# Nanobody variants against S-adenosylmethionine decarboxylase proenzyme

Target, S-adenosylmethionine decarboxylase proenzyme from Aquificota: MAKTLGVHIVADFYGCDSEILKSADKMAEVFEGAVKHANLNKLSSYYHQFEPFGATGVVVISESHLSFHTWPEHGYVAIDVYTCGDHENAFKAFDYIVEKLKPEKIEKEVHFRGVVNEEEEVTFCASVG

Starting nanobody (binder), numbered sequentially along the chain: QVQLVESGGGLVQPRGSLRLSCAASGFTYPIYSMSWYRQAPGKEREMVSTIYRKSGDTNYSDSVKGRFTISRDNAKNTVYLHMNSLKPEDTAVYYCNANTALLDPWGQGTQVTVSS

Here is the predicted structure of the unmutated complex.
Amino acid sequence: MAKTLGVHIVADFYGCDSEILKSADKMAEVFEGAVKHANLNKLSSYYHQFEPFGATGVVVISESHLSFHTWPEHGYVAIDVYTCGDHENAFKAFDYIVEKLKPEKIEKEVHFRGVVNEEEEVTFCASVG
Amino acid sequence: QVQLVESGGGLVQPRGSLRLSCAASGFTYPIYSMSWYRQAPGKEREMVSTIYRKSGDTNYSDSVKGRFTISRDNAKNTVYLHMNSLKPEDTAVYYCNANTALLDPWGQGTQVTVSS
């Protein structure tokens, strides 16, 4: 039976509050909170504040990463959540971000990446509690 | 095909209790979590509570913490929202939602009215 190494959620959020999307600090609070809420193990992060507004950022986790890029003038943010640990944790992080940003519309795709055979010895990315 | 059906809404007095149910059917792909949302007239739909299928972990909005409890029965493919200490501001249509690998369907909703 085939097994997948990771899950990658990519999403387009429309109709978000532009004041949140303008600020790297506010977006950082959301993404740092998502990592903590989902019991993901943060390794590092970088957030960039655009002038006059807008932000892009990434959180590197032991299980892979989360990232975003905002277009506040359109109320839009592009988001990805990628984890090789327990797949449920990707959805926990995603749900947290949805609650904090309260988009009016979401377009989401879920990709299962790294299909491997059960007959082979495989080292998984460790789940971090 | 894929269907979520809410039930258990009704009229209740303040500080009363209700139990909502959401039965899921027709899913051929994994459900990762199920959630209750609510929408009062003239307001945006807001999250109330979420339960994760594998872990059983739960999450609640601040407005309902300590008063509402979400639970599940995986054998019946059903989630419940036990609502205690109800307030007039809890009056809303309550919707069930599933977060899945493919579609995130919604139920049609069940009305909860807390009289003054």

All structures and effects on binding described here come from computational prediction, not from laboratory measurement.

## The loops around target F91 and D95

Judged against the template (the best design so far, here the starting sequence), Y to R at binder position 32 confers diminished predicted binding. In CDR1, Y32 rests against target H87 and F91, whereas the arginine variant cannot be placed on the target with confidence. A flexible, charged chain is probably a poor substitute for a ring beside these aromatic residues.

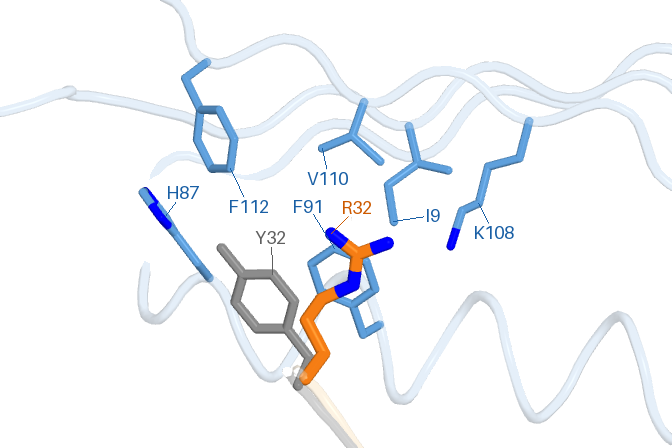
Y to R at position 32, overlaid on the template's pose near target H87 and F91, with the old side chain gray, the new one orange and target residues blue. These views use one predicted model apiece and draw its polar contacts as dashes; the text goes by what most predictions agree on, which may be fewer bonds.

Where N to P at position 99 is made in CDR3, the binder's predicted affinity slips. N99 lies against target F91 and hydrogen-bonds to target K108, but the proline variant has no reliable binding mode. Proline lacks a polar side chain and restricts the backbone, either of which could account for the loss.

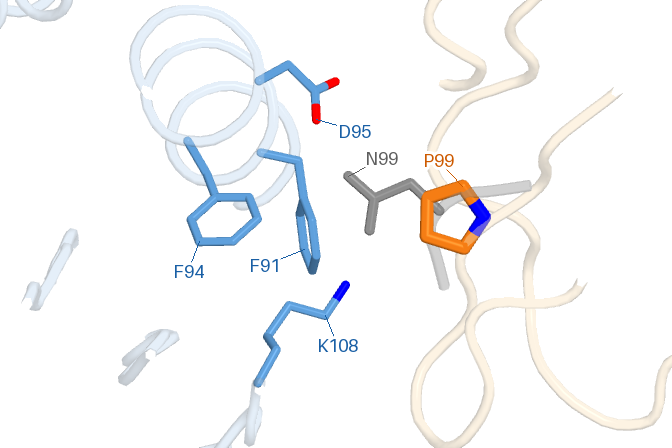
N to P at position 99, overlaid on the template's pose near target F91, F94, D95 and K108.

On this prediction, T to R at position 50 in CDR2 would make binding much stronger. The short threonine only grazes target D95, while arginine lies against it and forms salt bridges with both D95 and target E99. These acids sit a helical turn apart, a spacing that appears well suited to a long side chain with a broad, positive tip. This variant becomes the template.

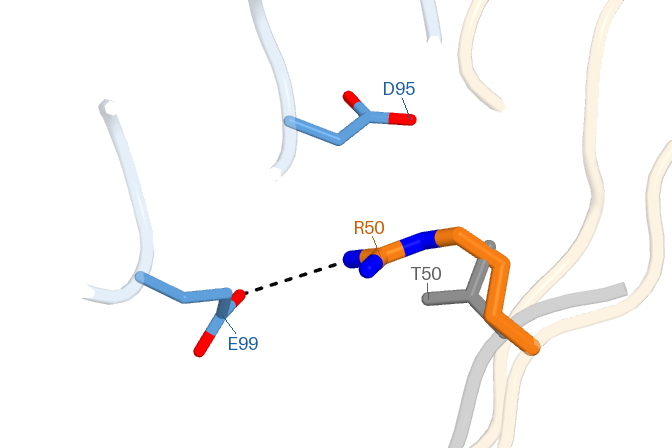
T to R at position 50, with target D95 and E99.

## Binder residues near the target's lysines

D to M at position 57 in CDR2 is predicted to be strongly unfavorable for binding. Binder D57 sits against target K92 and forms a salt bridge with it. Methionine could cover the lysine's hydrocarbon stem but cannot pair with its charge, which may be why the variant's placement becomes uncertain.

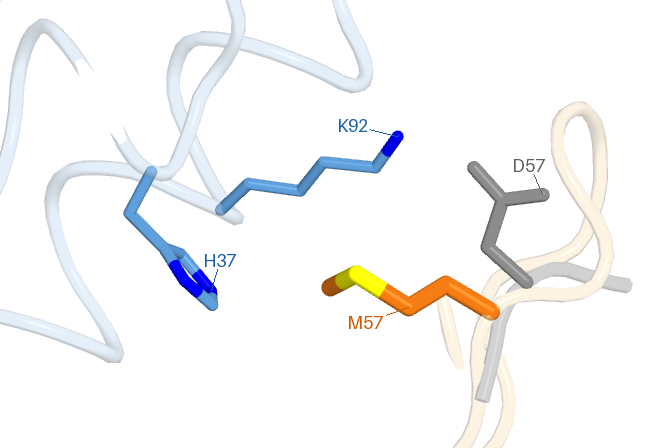
D to M at position 57, with target H37 and K92.

Judged against the template, the variant with T to D at position 100 has a far looser predicted hold on the target. In CDR3, T100 hydrogen-bonds to target K108 through a backbone contact, and with aspartate no dependable complex emerges. An acid near a lysine might seem attractive, but the branched, neutral threonine may be better at keeping the loop in position.

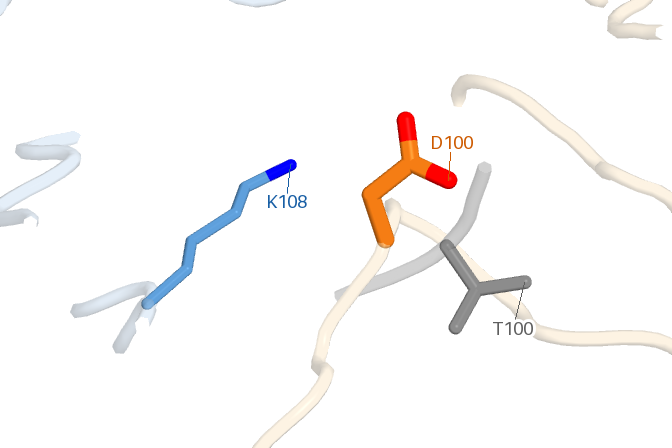
T to D at position 100, with target K108.

Relative to the template, N to D at position 99 confers diminished computed binding. In this template, binder N99 hydrogen-bonds to target D95 as well as K108. Aspartate contacts target F91 and forms a salt bridge with K108, but it brings a negative charge close to D95, and the backbone bond from binder T100 to K108 disappears. These costs seem to outweigh the new ion pair.

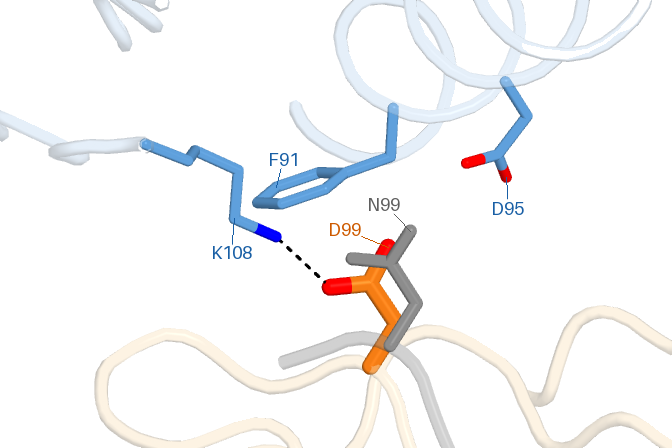
N to D at position 99, with target F91, D95 and K108.

## The CDR2 side of the interface

With N to D at position 59, the binder's modelled affinity slips. Both the asparagine and the aspartate make only marginal contact with target H37, so the contacts do not explain the decline.

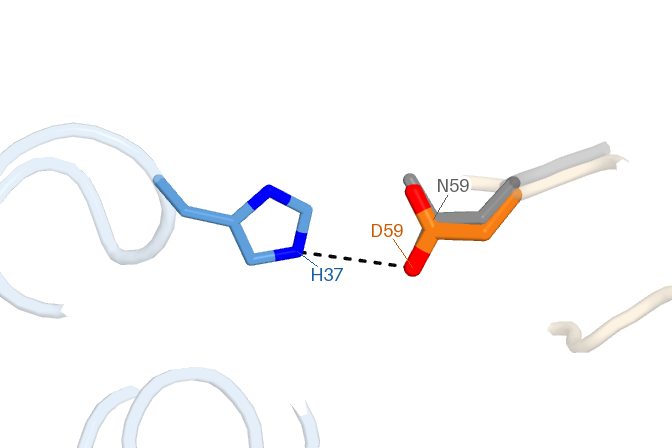
N to D at position 59, with target H37.

On this prediction, Y to F at position 52 would make binding much weaker. Binder Y52 nestles against target E88 and K92 and hydrogen-bonds to target D95. Phenylalanine keeps the ring and lacks only the hydroxyl, yet the variant cannot be confidently positioned. The bond to D95 therefore appears to be an important anchor.

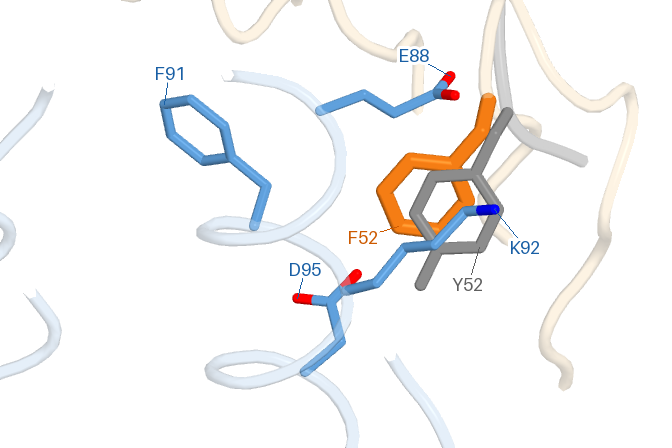
Y to F at position 52, with target E88, F91, K92 and D95.

R to E at position 53 is computed to be unfavorable for binding. Either side chain only brushes target E88, and a new contact between binder Y32 and target F112 does not rescue the variant. Losing a positive charge near an acidic part of the target may matter, although the direct contacts offer little evidence.

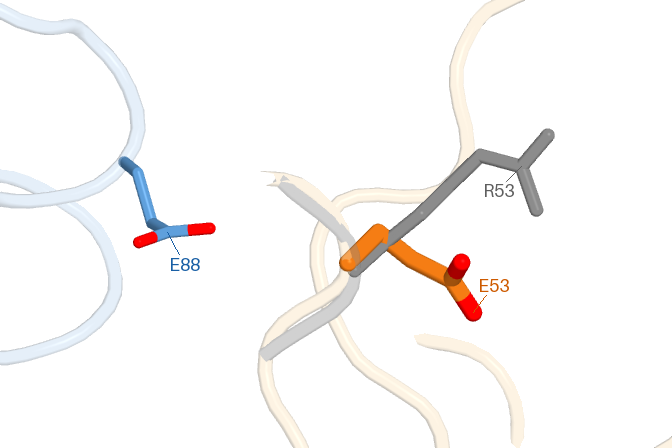
R to E at position 53, with target E88.

Compared with the template, the variant with R to K at position 50 is predicted to hold the target far more loosely. Lysine retains the salt bridge to target D95 but loses the packing against it and the bridge to target E99. Binder N99 also gives up its hydrogen bond to D95. Positive charge alone seems insufficient: arginine's wider guanidinium group is probably what spans both acids.

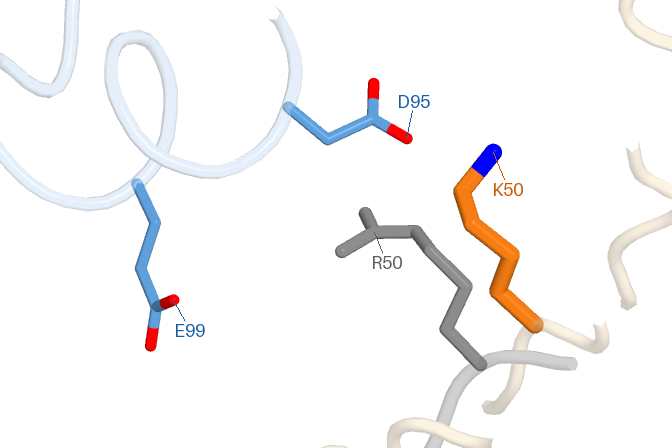
R to K at position 50, with target D95 and E99.

Judged against the template, R to I at position 53 confers diminished predicted binding. The slight contact of arginine with target E88 gives way to a backbone hydrogen bond, a gain that does not explain the result. Because both an acidic and a nonpolar replacement fare worse, the arginine may contribute through longer-range attraction or by shaping the loop.

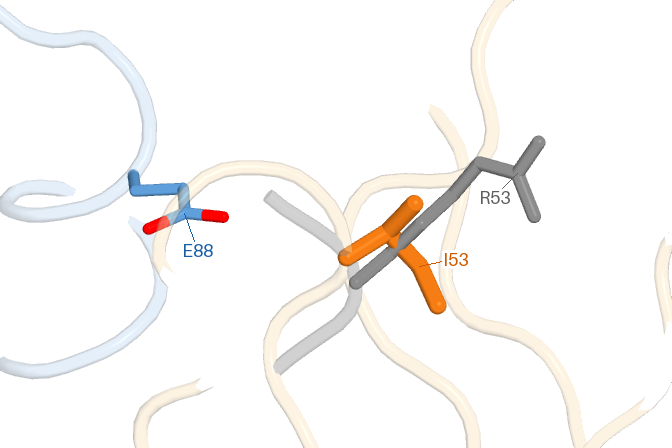
R to I at position 53, with target E88.

## CDR3 and binder position 52

Where N to R at position 99 is made, the binder's predicted affinity climbs sharply. Asparagine's hydrogen bonds to target D95 and K108 are replaced by a salt bridge to D95 and packing against target F91 and F94. Elsewhere, binder S33 gains a hydrogen bond to D95 and framework Y37 settles against target E99, although binder D57 now lies near the like-charged target E88. Arginine plausibly combines what proline and aspartate lack: a long chain to cover the rings and a charge complementary to D95. This variant, which retains R50, becomes the template.

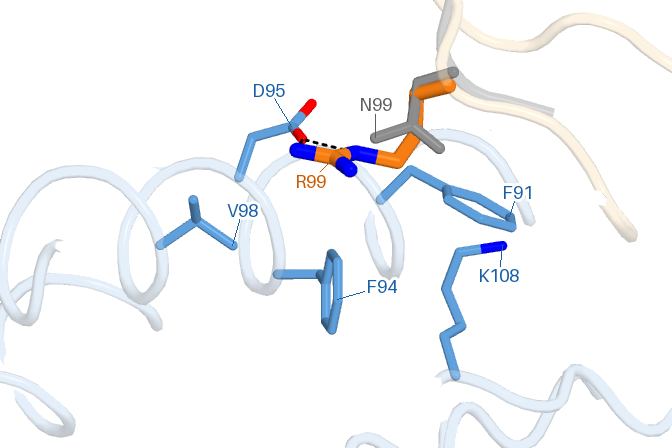
N to R at position 99, with target F91, F94, D95, V98 and K108.

On this prediction, Y to V at position 52 would make binding far weaker. Valine has neither the ring that lies against target E88 and K92 nor the hydroxyl that reaches target D95, and the model finds no trustworthy arrangement for the complex. The result is consistent with the loss seen for phenylalanine.

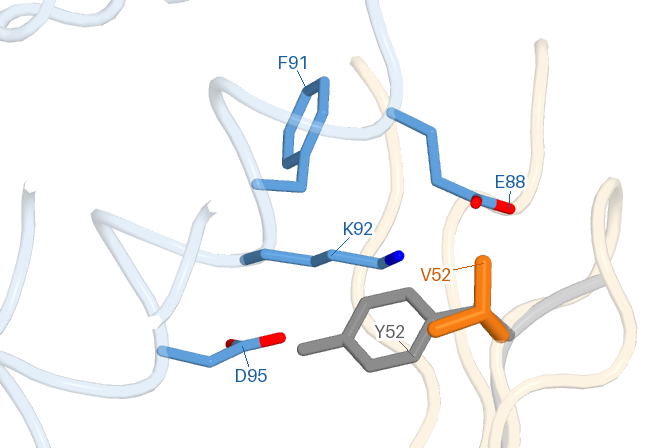
Y to V at position 52, overlaid on the template's pose near target E88, F91, K92 and D95.

Y to E at position 52 is expected to be highly unfavorable for binding. Glutamate preserves the packing against target E88 and K92, but it loses the hydrogen bond to D95 and places a negative charge near both E88 and D95. Every replacement tried here removes the tyrosine hydroxyl, which is the likely common cause, and glutamate probably adds repulsion.

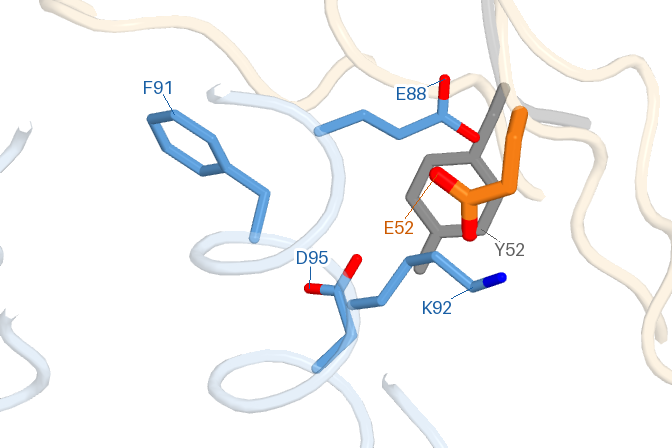
Y to E at position 52, with target E88, F91, K92 and D95.

Measured against the template's prediction, the variant with A to Q at position 101 in CDR3 has a much looser modelled hold. Both residues contact target F112, but the surrounding interface shifts. Binder Y32 gains a hydrogen bond to target H87 and packing with F112, while binder R99 comes close to the positive target K108. Binder S33 loses its bond to target D95, and binder Y37 loses both its bond to and its packing against target E99. The larger side chain may tilt the binder away from these acids.

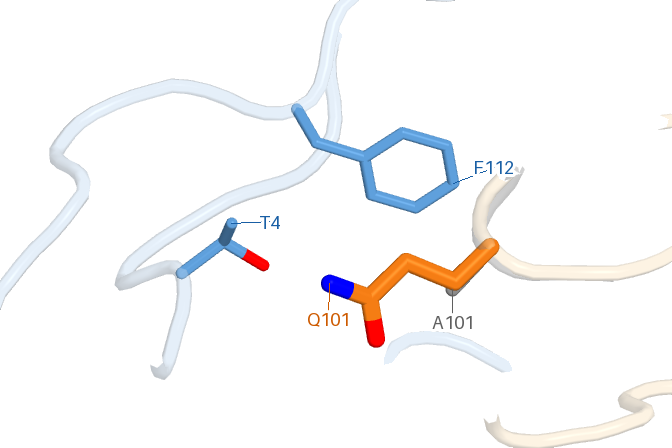
A to Q at position 101, with the template overlaid on the variant's pose near target T4 and F112.

Judged against the template, L to H at position 102 confers essentially no change in predicted binding. The hydrogen bond to target K108 is a backbone contact and survives the mutation, which may explain the tolerance. Binder A101 picks up contact with target V110, while binder Y37 no longer packs against target E99. The template keeps its leucine.

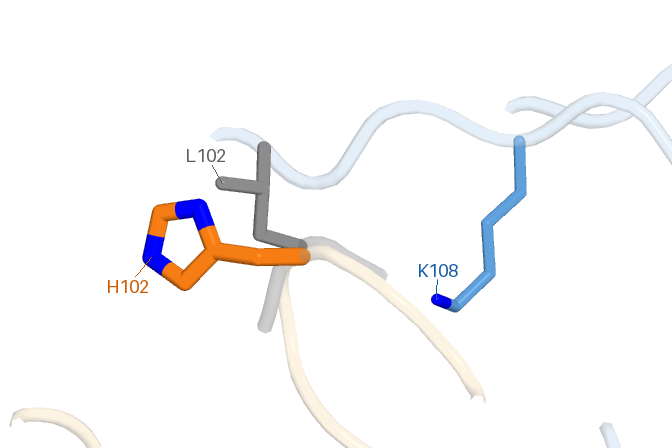
L to H at position 102, with target K108.

## What the target wants from a binder

The best design overall carries T to R at position 50 and N to R at position 99. Its interface is modelled with confidence, and its predicted binding is far better than that of the starting nanobody.

Final design: QVQLVESGGGLVQPRGSLRLSCAASGFTYPIYSMSWYRQAPGKEREMVSRIYRKSGDTNYSDSVKGRFTISRDNAKNTVYLHMNSLKPEDTAVYYCNARTALLDPWGQGTQVTVSS

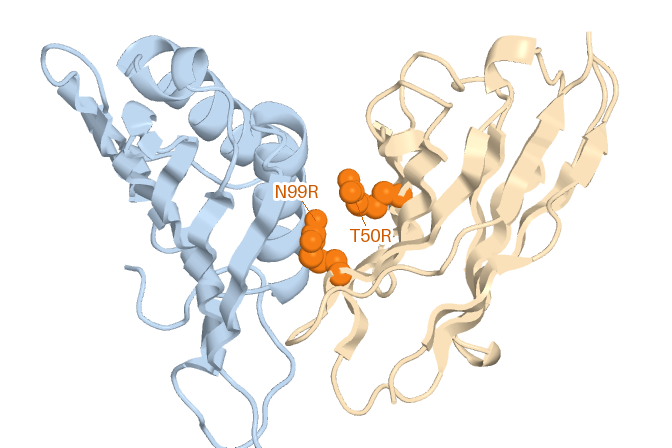
The final complex, with the target pale blue, the binder pale orange and the side chains that differ from the start shown as orange spheres.

The predictions favor an interface centered on target D95 and its helical neighbors. Arginine at binder position 50 bridges D95 and E99, and arginine at position 99 pairs with D95 while covering F91 and F94. Tyrosine at position 52 supplies a hydroxyl for D95 and a ring for E88 and K92.

Around this core, the predictions favor keeping binder Y32 against target F91, an acid at position 57 for target K92, a small residue at position 101 beside target F112, and the original R53, N59 and T100. Position 102 accepts either leucine or histidine. Binder S33, Y37, M47, K54, S55 and D104 also contact the target, but their importance is untested.

The predictions disfavor acids at binder positions 52, 53, 59, 99 and 100, proline at 99, and extra bulk at 101. Even conservative mutations, such as R to K at position 50 or Y to F at position 52, are best avoided where they remove the group that reaches the target's acids.